A binder for this site on an archaeal nicotinamide-nucleotide adenylyltransferase faced a mixed chemical problem. Loops rich in arginine, histidine and asparagine called for polar partners, while a nearby helix and the end of the chain set large hydrophobic side chains right beside acidic ones. Covering the oily parts meant accommodating the charges too. All structures and binding outcomes described here were predicted by computation, and none was measured in the lab.

Target sequence: MERALIIGRFQPFHLGHLMLAREALKECDELIIAIASAQFNYLEKDPFTAGERVWMIHEALKDEQIDGRSMIERCYILAIPNDENNARWYAHLRSYLPPFHLVYTGNEYVAMLLSKEGIRVRTRLFKRDEYNASRIRALMLEGDEWRHLVPRAVAKVIDEINGVERLRVIARAESRPQEW

Starting binder, a 94-residue miniprotein: MKLSKKELKVLREAAKFALRNALQGYRPGYEEIAEFVKSKGGSEEFAKKLFASLKKRAPEYADDDPQEIIYAVLVRDFGLTDDEALEVINEVLS

Backbone model:
């Protein structure tokens, strides 16, 4: 039995993440979707709570089929707070996560840290210029179409929490524009 | 890129300053980076270079935590080794 890891902030979970999850489950028996920075919420770059991100991912995976079963049946969704001595980052992850054997990531920092621990690395990014959370949040702020960039279930959760208005309120209250 | 011993010290301190603030939800702008760099004996030219690197790398890590941006800046743009970059990042976290 082999288990894959996908780790990210998921602010929000988008179609690029879902495509990566499907790719991982074609190679491995189980998948961990680890929500990083679980303690951050109600910030312009991190508007959604860990619980809301879990809910979004759960509903998205529940709606998806692989090998005649819902993808949620083969996934762990786990939230990890940033408690970040990066020299001990792998031990930190392992205190929150079941054992895993490979990681699907385009993040060279994650790849470097995990490869030092003997974790196999798969570099897959599905249309990174089109599917990224920063672009999705910018479209929400501008009043442009964003729903086609996320799973339908994620869009439903965002609607239920009034997430676009939440983001706009946060952005209007921000007194220190961030350039990076 | 070749850094003097003094420039390396400035880089390490400025990277920690940027990361410390970013982990608290605020990413310092150019003026704050430049003021900090100057307070540590660095040049305005060095501050411009550092800030340009932050702006370049941040969109590449839009789905990721601030330490991934700092890692990329230190390793790819300023030539630190993985271990040197990890040392800087770990000093913020300890």
């Amino acid at each position: 039995m082999e288990r894959a890891l996908i780790i990210g902030r998921f602010q929000p979970f988008h179609l690029g993440h879902l495509m990566l999850a499907r790719e991982a489950l074609k190679e491995c028996d189980e998948l961990i979707i680890a929500i990083a920075s679980a303690q951050f919420n109600y910030l312009e770059k991190d508007p959604f709570t860990a619980g809301e991100r879990v809910w979004m991912i759960h509903e998205a995976l529940k709606d998806e089929q692989i090998d005649g079963r819902s993808m949620i049946e083969r996934c762990y969704i786990l939230a990890i707070p940033n408690d970040e001595n990066n020299a001990r980052w792998y031990a930190h992850l392992r205190s929150y996560l079941p054992p895993f054997h490979l990681v699907y990531t385009g993040n060279e920092y994650v790849a470097m840290l995990l490869s030092k621990e003997g974790i196999r690395v798969r570099t897959r990014l599905f249309k990174r210029d089109e599917y990224n959370a920063s672009r999705i949040r910018a479209l929400m702020l501008e009043g442009d179409e964003w729903r086609h960039l996320v799973p339908r279930a994620v869009a439903k959760v965002i609607d239920e929490i009034n997430g676009v208005e939440r983001l706009r309120v946060i952005a209007r209250a921000e007194s220190r524009p961030q350039e990076w | 890129m070749k850094l003097s011993k003094k420039e390396l010290k400035v880089l390490r301190e400025a990277a920690k300053f940027a990361l410390r603030n970013a982990l608290q939800g605020y990413r310092p702008g150019y003026e704050e980076i430049a003021e900090f760099v100057k307070s540590k004996g660095g040049s305005e030219e060095f501050a411009k270079k550092l800030f340009a690197s932050l702006k370049k790398r941040a969109p590449e890590y839009a789905d990721d935590d601030p330490q991934e941006i700092i890692y990329a800046v230190l390793v790819r743009d300023f030539g630190l080794t993985d271990d040197e970059a990890l040392e800087v990042i770990n000093e913020v976290l300890s």

In the starting model, the binder surrounded the target's terminal Trp180, brought an acidic loop up to target Arg9, and laid its fourth and fifth helices against target Tyr109 and Met112. A script chose the replacements, making each variant from the current lead, the best design up to that point. Residues below belong to the binder unless identified as the target's.

## Variant 1: Tyr26→Ser + Leu93→Ile

Tyr26, in a loop, hydrogen-bonded to target Arg176 and lay against target Gln178. Leu93, in helix 5, touched target Asn86. With both replaced, predicted affinity was about the same, and the starting design remained the current lead.

Ser26 only grazed target Arg176, while Ile93 stayed against target Asn86 and added a hydrogen bond between their backbones. A loss and a gain may have cancelled, or neither may have mattered much.

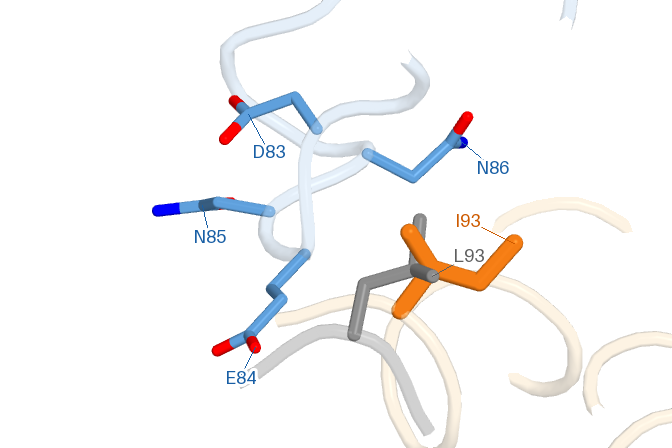
Leu93→Ile beside target Asp83, Glu84, Asn85 and Asn86, with the old side chain gray, the new one orange and target residues blue. These views use one predicted model apiece and draw its polar contacts as dashes; the text counts only contacts that most of the models share.

## Variant 2: Tyr26→Lys

This time the ring lying against target Arg176 and Gln178 gave way to a flexible, positive side chain. The replacement was predicted to be tolerated, with no real gain, and was not kept.

Lys26 found no lasting partner on the target, which suggests that the tyrosine's contacts contributed little.

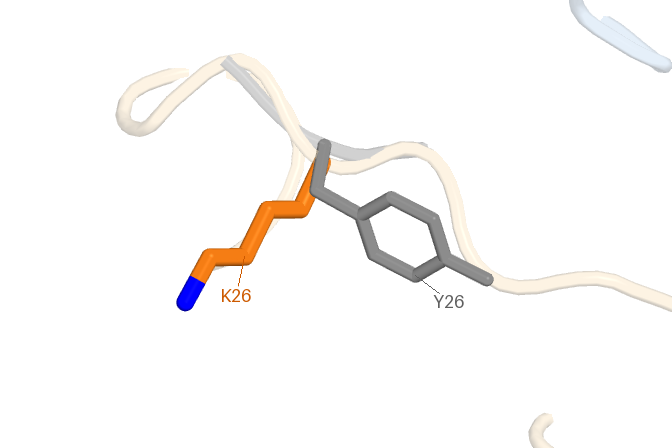
Tyr26→Lys, with the old binder overlaid on the new pose and no target residue near enough to draw.

## Variant 3: Arg27→His

Loop residue Arg27 rested against target Lys45, Gln178 and Trp180, with backbone-mediated hydrogen bonds to the latter two. Its positive charge sat close to the lysine's. Histidine left predicted affinity essentially unchanged, so the current lead stood.

His27 hydrogen-bonded to target Lys45 and still touched the target's tail, but Asp63 and Asp64 lost backbone hydrogen bonds to target Arg9. Any relief from charge repulsion may have been offset there.

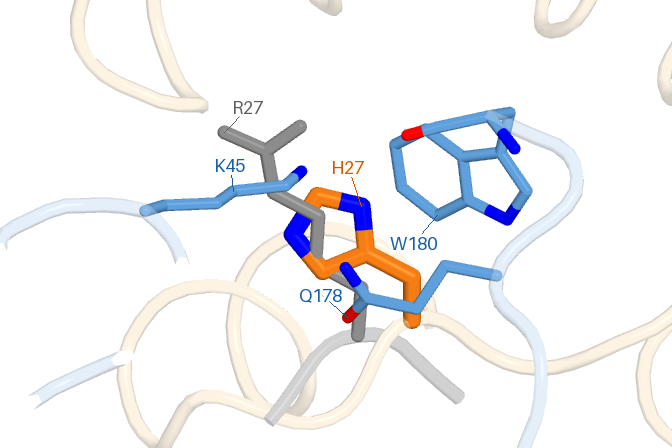
Arg27→His with target Lys45, Gln178 and Trp180.

## Variant 4: Asp82→Met

Asp82, in helix 5, sat against target Met112. Putting a hydrophobic methionine there was computed to be unfavorable, and the aspartate stayed.

The variant could not be placed reliably on the target, so contacts cannot explain the result.

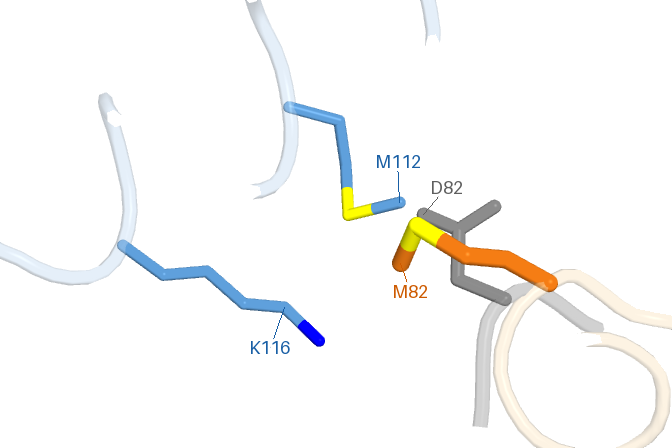
Asp82→Met with target Met112 and Lys116.

## Variant 5: Ala72→Val

Ala72, in helix 4, had no consistent contact with the target. Predicted affinity increased with valine, and this variant became the current lead.

Val72 reached target Glu108. Even glutamate has a hydrocarbon stretch that can meet a nonpolar neighbor, and the added methyl groups probably filled space beside it. Backbone hydrogen bonds to target Arg9 also rearranged, so the effect may not have been purely local.

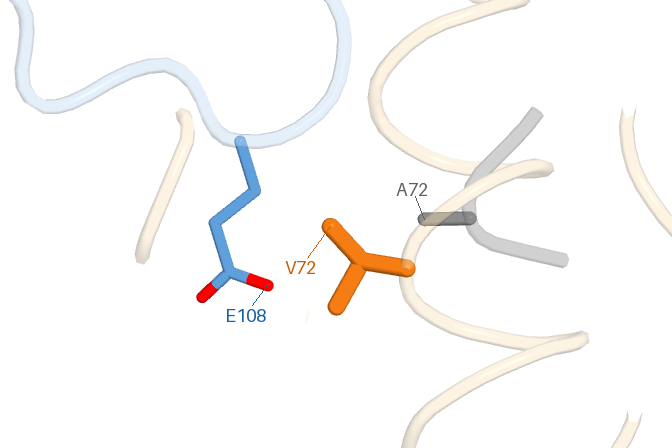
Ala72→Val next to target Glu108.

## Variant 6: Glu68→Tyr

One helical turn away, Glu68 hydrogen-bonded to target Asn107 and leaned on target Tyr109. Predicted affinity was far lower with tyrosine, and the variant was dropped.

No dependable model of the complex emerged. The ring may have been too bulky, but there were no reliable contacts to check that against.

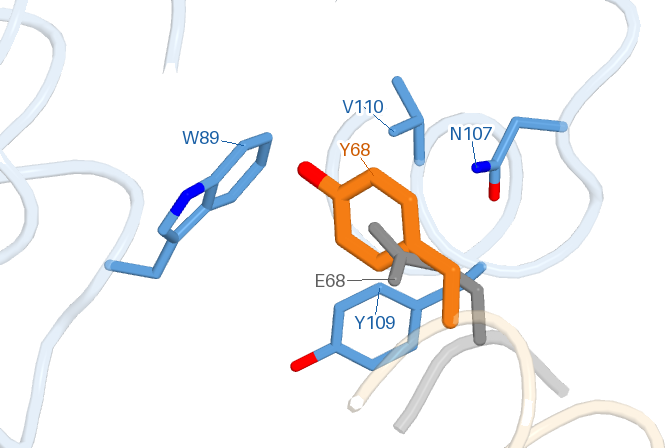
Glu68→Tyr with target Trp89, Asn107, Tyr109 and Val110.

## Variant 7: Arg27→Lys

Arg27 still lay near target Lys45, touching target Gln178 and Trp180 and hydrogen-bonding to the tryptophan's backbone. Lysine, which carries the same charge on a smaller tip, was predicted to be advantageous. It joined Val72 in the current lead.

Lys27 made the same contacts, while Tyr30 gained a backbone hydrogen bond to target Glu179. A small adjustment around the loop may have been responsible, since nothing at position 27 itself explained the gain.

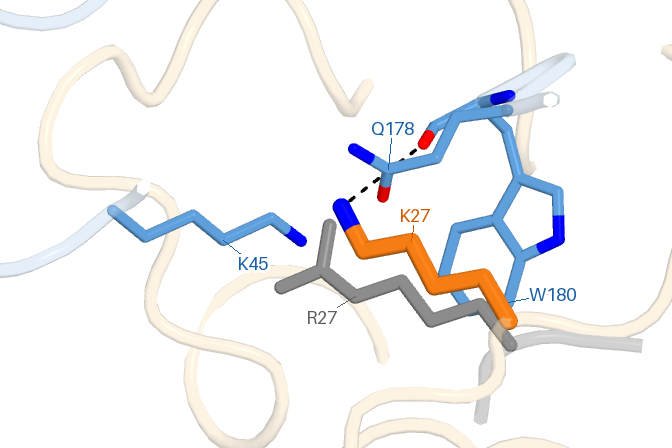
Arg27→Lys among target Lys45, Gln178 and Trp180.

## Variant 8: Glu68→Pro + Asp83→Glu

Besides its contacts with target Asn107 and Tyr109, Glu68 now had a hydrogen bond to the backbone of target Glu108 and a salt bridge to target Arg128. Asp83, in helix 5, paired with target Lys116. The double replacement made little difference to predicted affinity and was not carried forward.

Pro68 still nestled against target Asn107 and Tyr109, whereas Glu83 had no steady partner. The salt bridges may have been worth little, as is common near water, or new contacts from Tyr61 and Asp63 may have compensated.

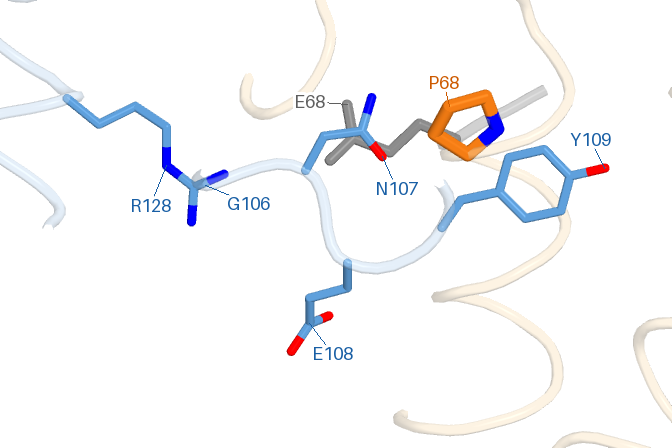
Glu68→Pro with target Gly106, Asn107, Glu108, Tyr109 and Arg128.

## Variant 9: Glu68→Tyr

Tyrosine was now tried in the design carrying Lys27, replacing the glutamate that linked target Asn107, Glu108, Tyr109 and Arg128. Predicted affinity decreased sharply, and the current lead was retained.

Tyr68 touched target Asn107, Tyr109 and Val110 without the glutamate's polar bonds. Elsewhere, Asp65, Val72 and Leu86 lost contacts with that same stretch of the target. Because the proline variant gave up those polar bonds at no net cost, a large ring displacing its neighbors is the likelier explanation.

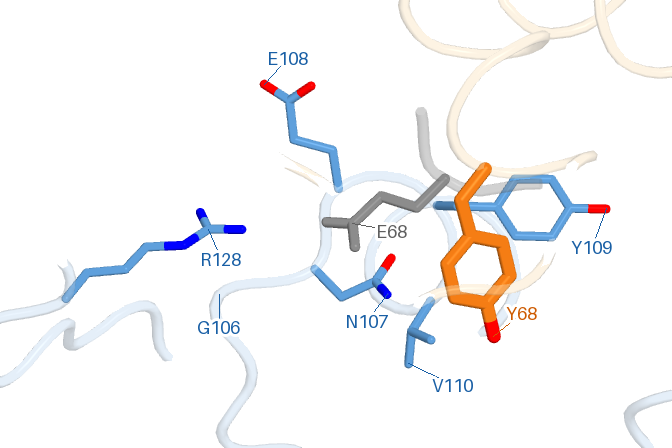
Glu68→Tyr beside target Asn107, Glu108, Tyr109, Val110 and Arg128.

## Variant 10: Phe51→Ser + Gln67→Phe

Phe51, in helix 3, lay against target Glu179 and Trp180, and Gln67, in helix 4, against target Tyr109. Together the replacements were computed to be favorable, and both entered the current lead.

Ser51 made only glancing contact with target Glu179, while Phe67 put a ring against target Tyr109. Contact between aromatic rings is a plausible source of the gain, but neither replacement was tried alone, so the credit belongs to the pair.

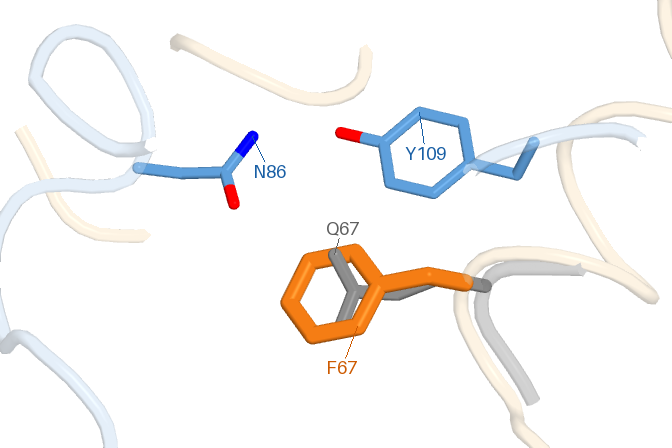
Gln67→Phe with target Asn86 and Tyr109.

## Variant 11: Phe67→Leu

The new phenylalanine on target Tyr109 was exchanged for a smaller, nonaromatic hydrophobe. Predicted affinity was lower, so Phe67 stayed.

Leu67 still reached the tyrosine, and Lys27 lost a backbone hydrogen bond to target Gln178. Hydrophobicity alone seemed insufficient at position 67, where a broad, flat ring probably covered the tyrosine better.

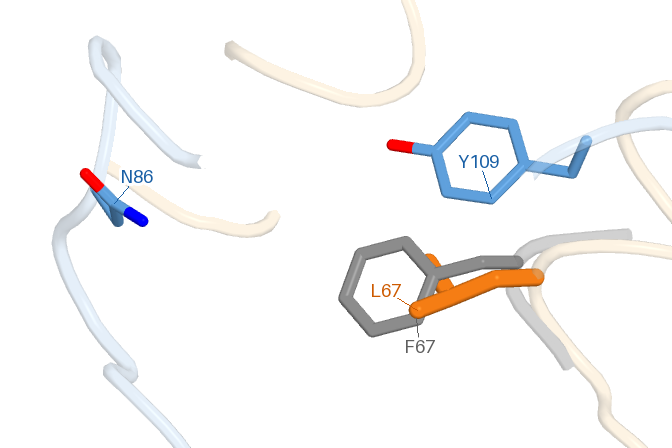
Phe67→Leu near target Asn86 and Tyr109.

## Variant 12: Asn90→Glu

Asn90, in helix 5, hydrogen-bonded to target Asn86 and touched target Ala87. Glutamate was predicted to be damaging and was not adopted.

Glu90 lost the hydrogen bond and scarcely reached target Ala87. Longer, charged and unable to donate a side-chain hydrogen bond, it probably matched this loop less well than the small amide.

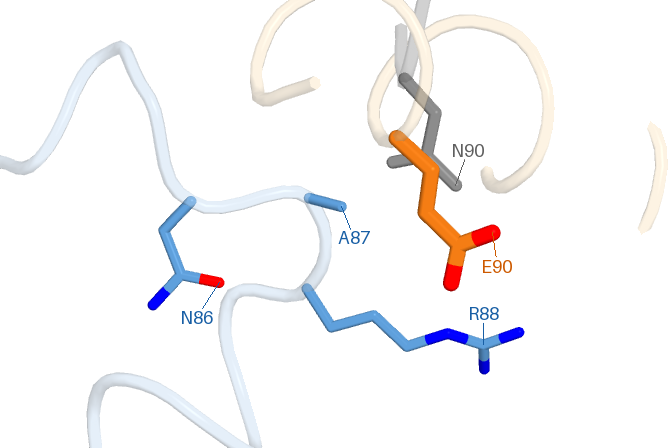
Asn90→Glu with target Asn86, Ala87 and Arg88.

## Variant 13: Lys27→Arg

Lys27 sat near target Lys45, touched target Trp180 and made backbone-mediated hydrogen bonds with the target's tail. Restoring the original arginine increased predicted affinity, making this the current lead.

Arg27 kept those bonds and rested against target Lys45, despite the like charges of that residue and target Arg9. Tyr30 gained contacts with target Glu179 and Trp180, while Pro28 left the tryptophan. The reversal may reflect the arrival of Ser51 and Phe67 since variant 7, though the contacts gave no clear reason for it.

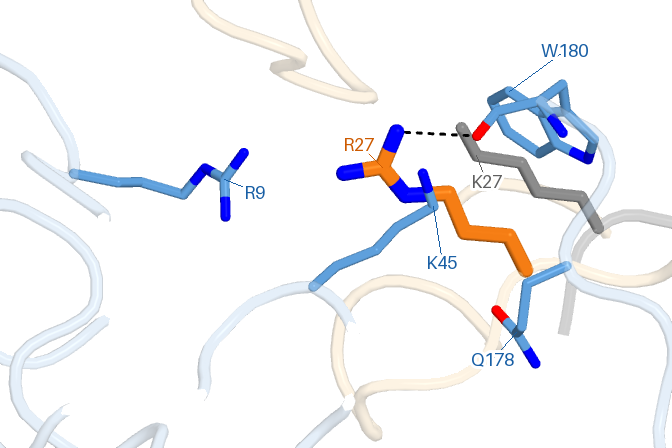
Lys27→Arg with target Arg9, Lys45, Gln178 and Trp180.

## Variant 14: Asn90→Leu

Leucine, similar in shape but nonpolar, replaced the asparagine that engaged target Asn86 and Ala87. Predicted affinity decreased, leaving the current lead in place.

Leu90 touched target Ala87 but could not hydrogen-bond to target Asn86. Glutamate had lost the same bond, which points to it as the likely value of asparagine here.

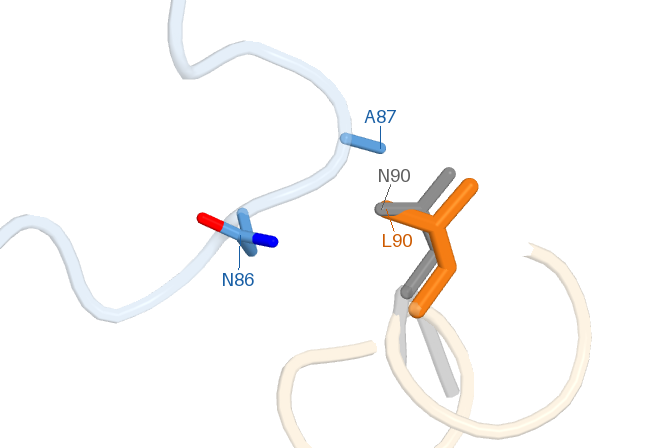
Asn90→Leu beside target Asn86 and Ala87.

## Variant 15: Asp63→His

Asp63, in the acidic loop, made a backbone hydrogen bond to target Arg9. Histidine was computed to be unfavorable and was discarded.

His63 lost that bond and only brushed the arginine, and Tyr30 lost contacts with the target's tail. A larger, mostly neutral ring probably suited the arginine's surroundings less well than a compact acid.

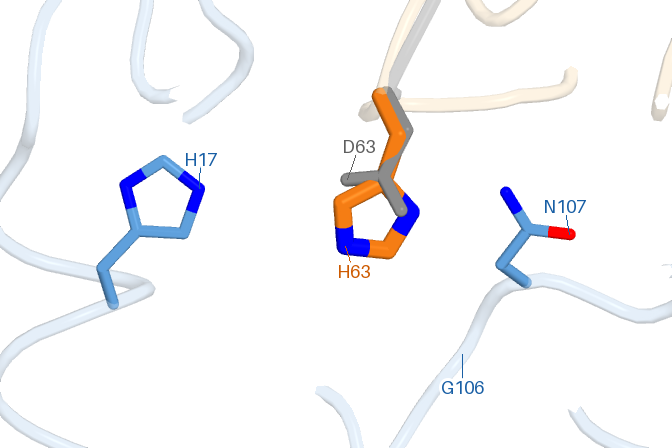
Asp63→His with target His17, Gly106 and Asn107.

## Variant 16: Glu68→Asp

Glu68 touched target Asn107 and Tyr109, hydrogen-bonded to the backbone of target Glu108 and paired with target Arg128. Shortening it by one carbon was predicted to be tolerated but offered no advantage, so glutamate remained.

Asp68 lacked the salt bridge but hydrogen-bonded to the backbones of target Glu108 and Tyr109. As with proline, fitting the available space seemed to matter more than reaching the arginine.

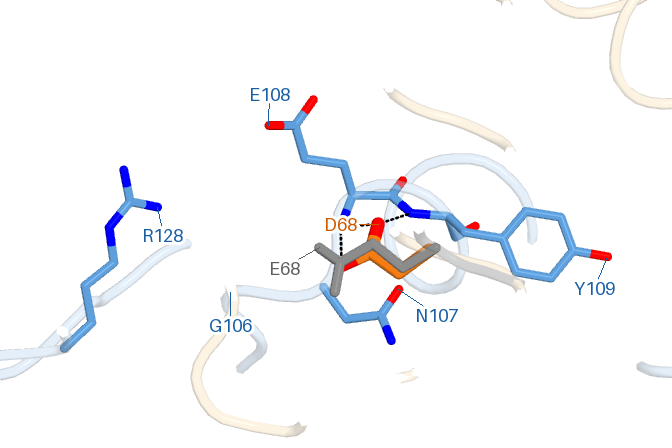
Glu68→Asp among target Gly106, Asn107, Glu108, Tyr109 and Arg128.

## Variant 17: Tyr61→Ser

Tyr61, at the start of the acidic loop, lay against target Glu108 and hydrogen-bonded to it. Predicted affinity was much higher with serine, and the variant became the current lead.

Ser61 itself merely skimmed target Asn132. Elsewhere, Ala22 and Pro28 gained contact with target Trp180, and Lys55 with target Glu179. Removing the ring may have let the binder settle into a better position, a reminder that a residue can make reasonable contacts and still be in the way.

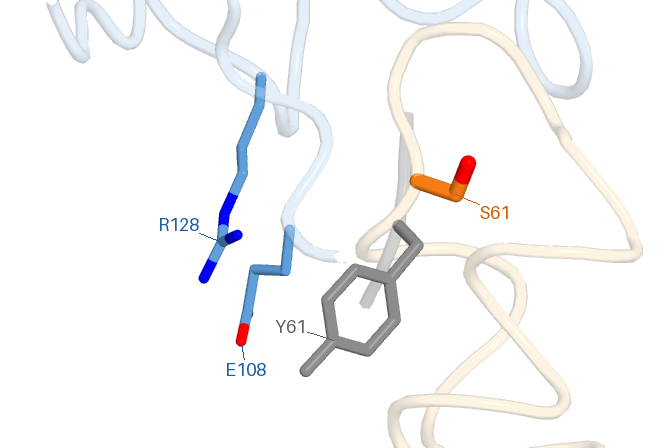
Tyr61→Ser with target Glu108 and Arg128.

## Variant 18: Asp63→Val

Asp63 now nestled against target Gly8 and Arg9, hydrogen-bonding to target His17 and to the backbones of target Arg9 and Phe10. Valine was predicted to be severely damaging, and the aspartate was kept.

Val63 retained only a backbone hydrogen bond to target Arg9, and Ala22, Arg27 and Pro59 also lost contacts. A nonpolar side chain presumably left the polar groups of this pocket without a partner.

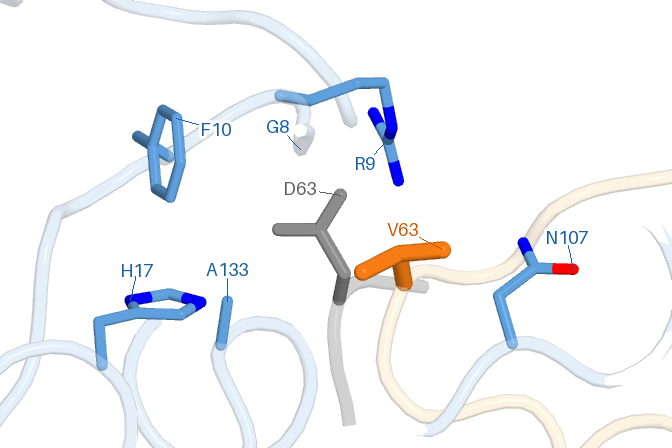
Asp63→Val with target Gly8, Arg9, Phe10, His17, Asn107 and Ala133.

## What this target wants

The best design was variant 17, with far higher predicted affinity than the start and a confidently modelled interface. It carried Phe51→Ser + Tyr61→Ser + Gln67→Phe + Ala72→Val, with position 27 back at arginine.

Final sequence: MKLSKKELKVLREAAKFALRNALQGYRPGYEEIAEFVKSKGGSEEFAKKLSASLKKRAPESADDDPFEIIYVVLVRDFGLTDDEALEVINEVLS

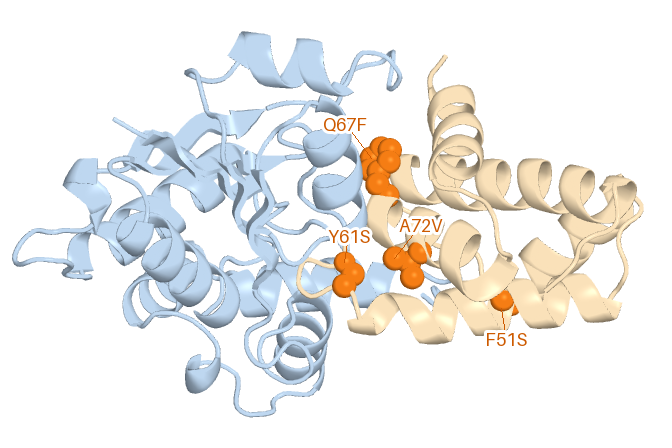
The whole final complex, with the target pale blue, the binder pale orange and side chains that differ from the start as orange spheres.

At the target's polar loops, the predictions favored short hydrogen-bonding side chains: aspartate at binder position 63, facing target Arg9, Phe10 and His17, and asparagine at 90, facing target Asn86. Along the target's helix, they favored phenylalanine over leucine at 67, against target Tyr109, and valine over alanine at 72, against target Glu108. Target Trp180 sat among nonpolar binder residues, including Pro28, Leu54, Ile69 and Ile70. Beside it, position 27 accepted arginine, lysine or histidine, with the preference apparently depending on the rest of the design.

The predictions also favored a small residue at 61 and a modestly sized one, such as glutamate or aspartate, at 68. The choices to avoid were tyrosine at either position, valine or histidine at 63, glutamate or leucine at 90, and methionine at 82. Overall, the modelled site favored an aromatic ring where it could cover the target's tyrosine, and compact polar groups where the binder approached the target's backbone.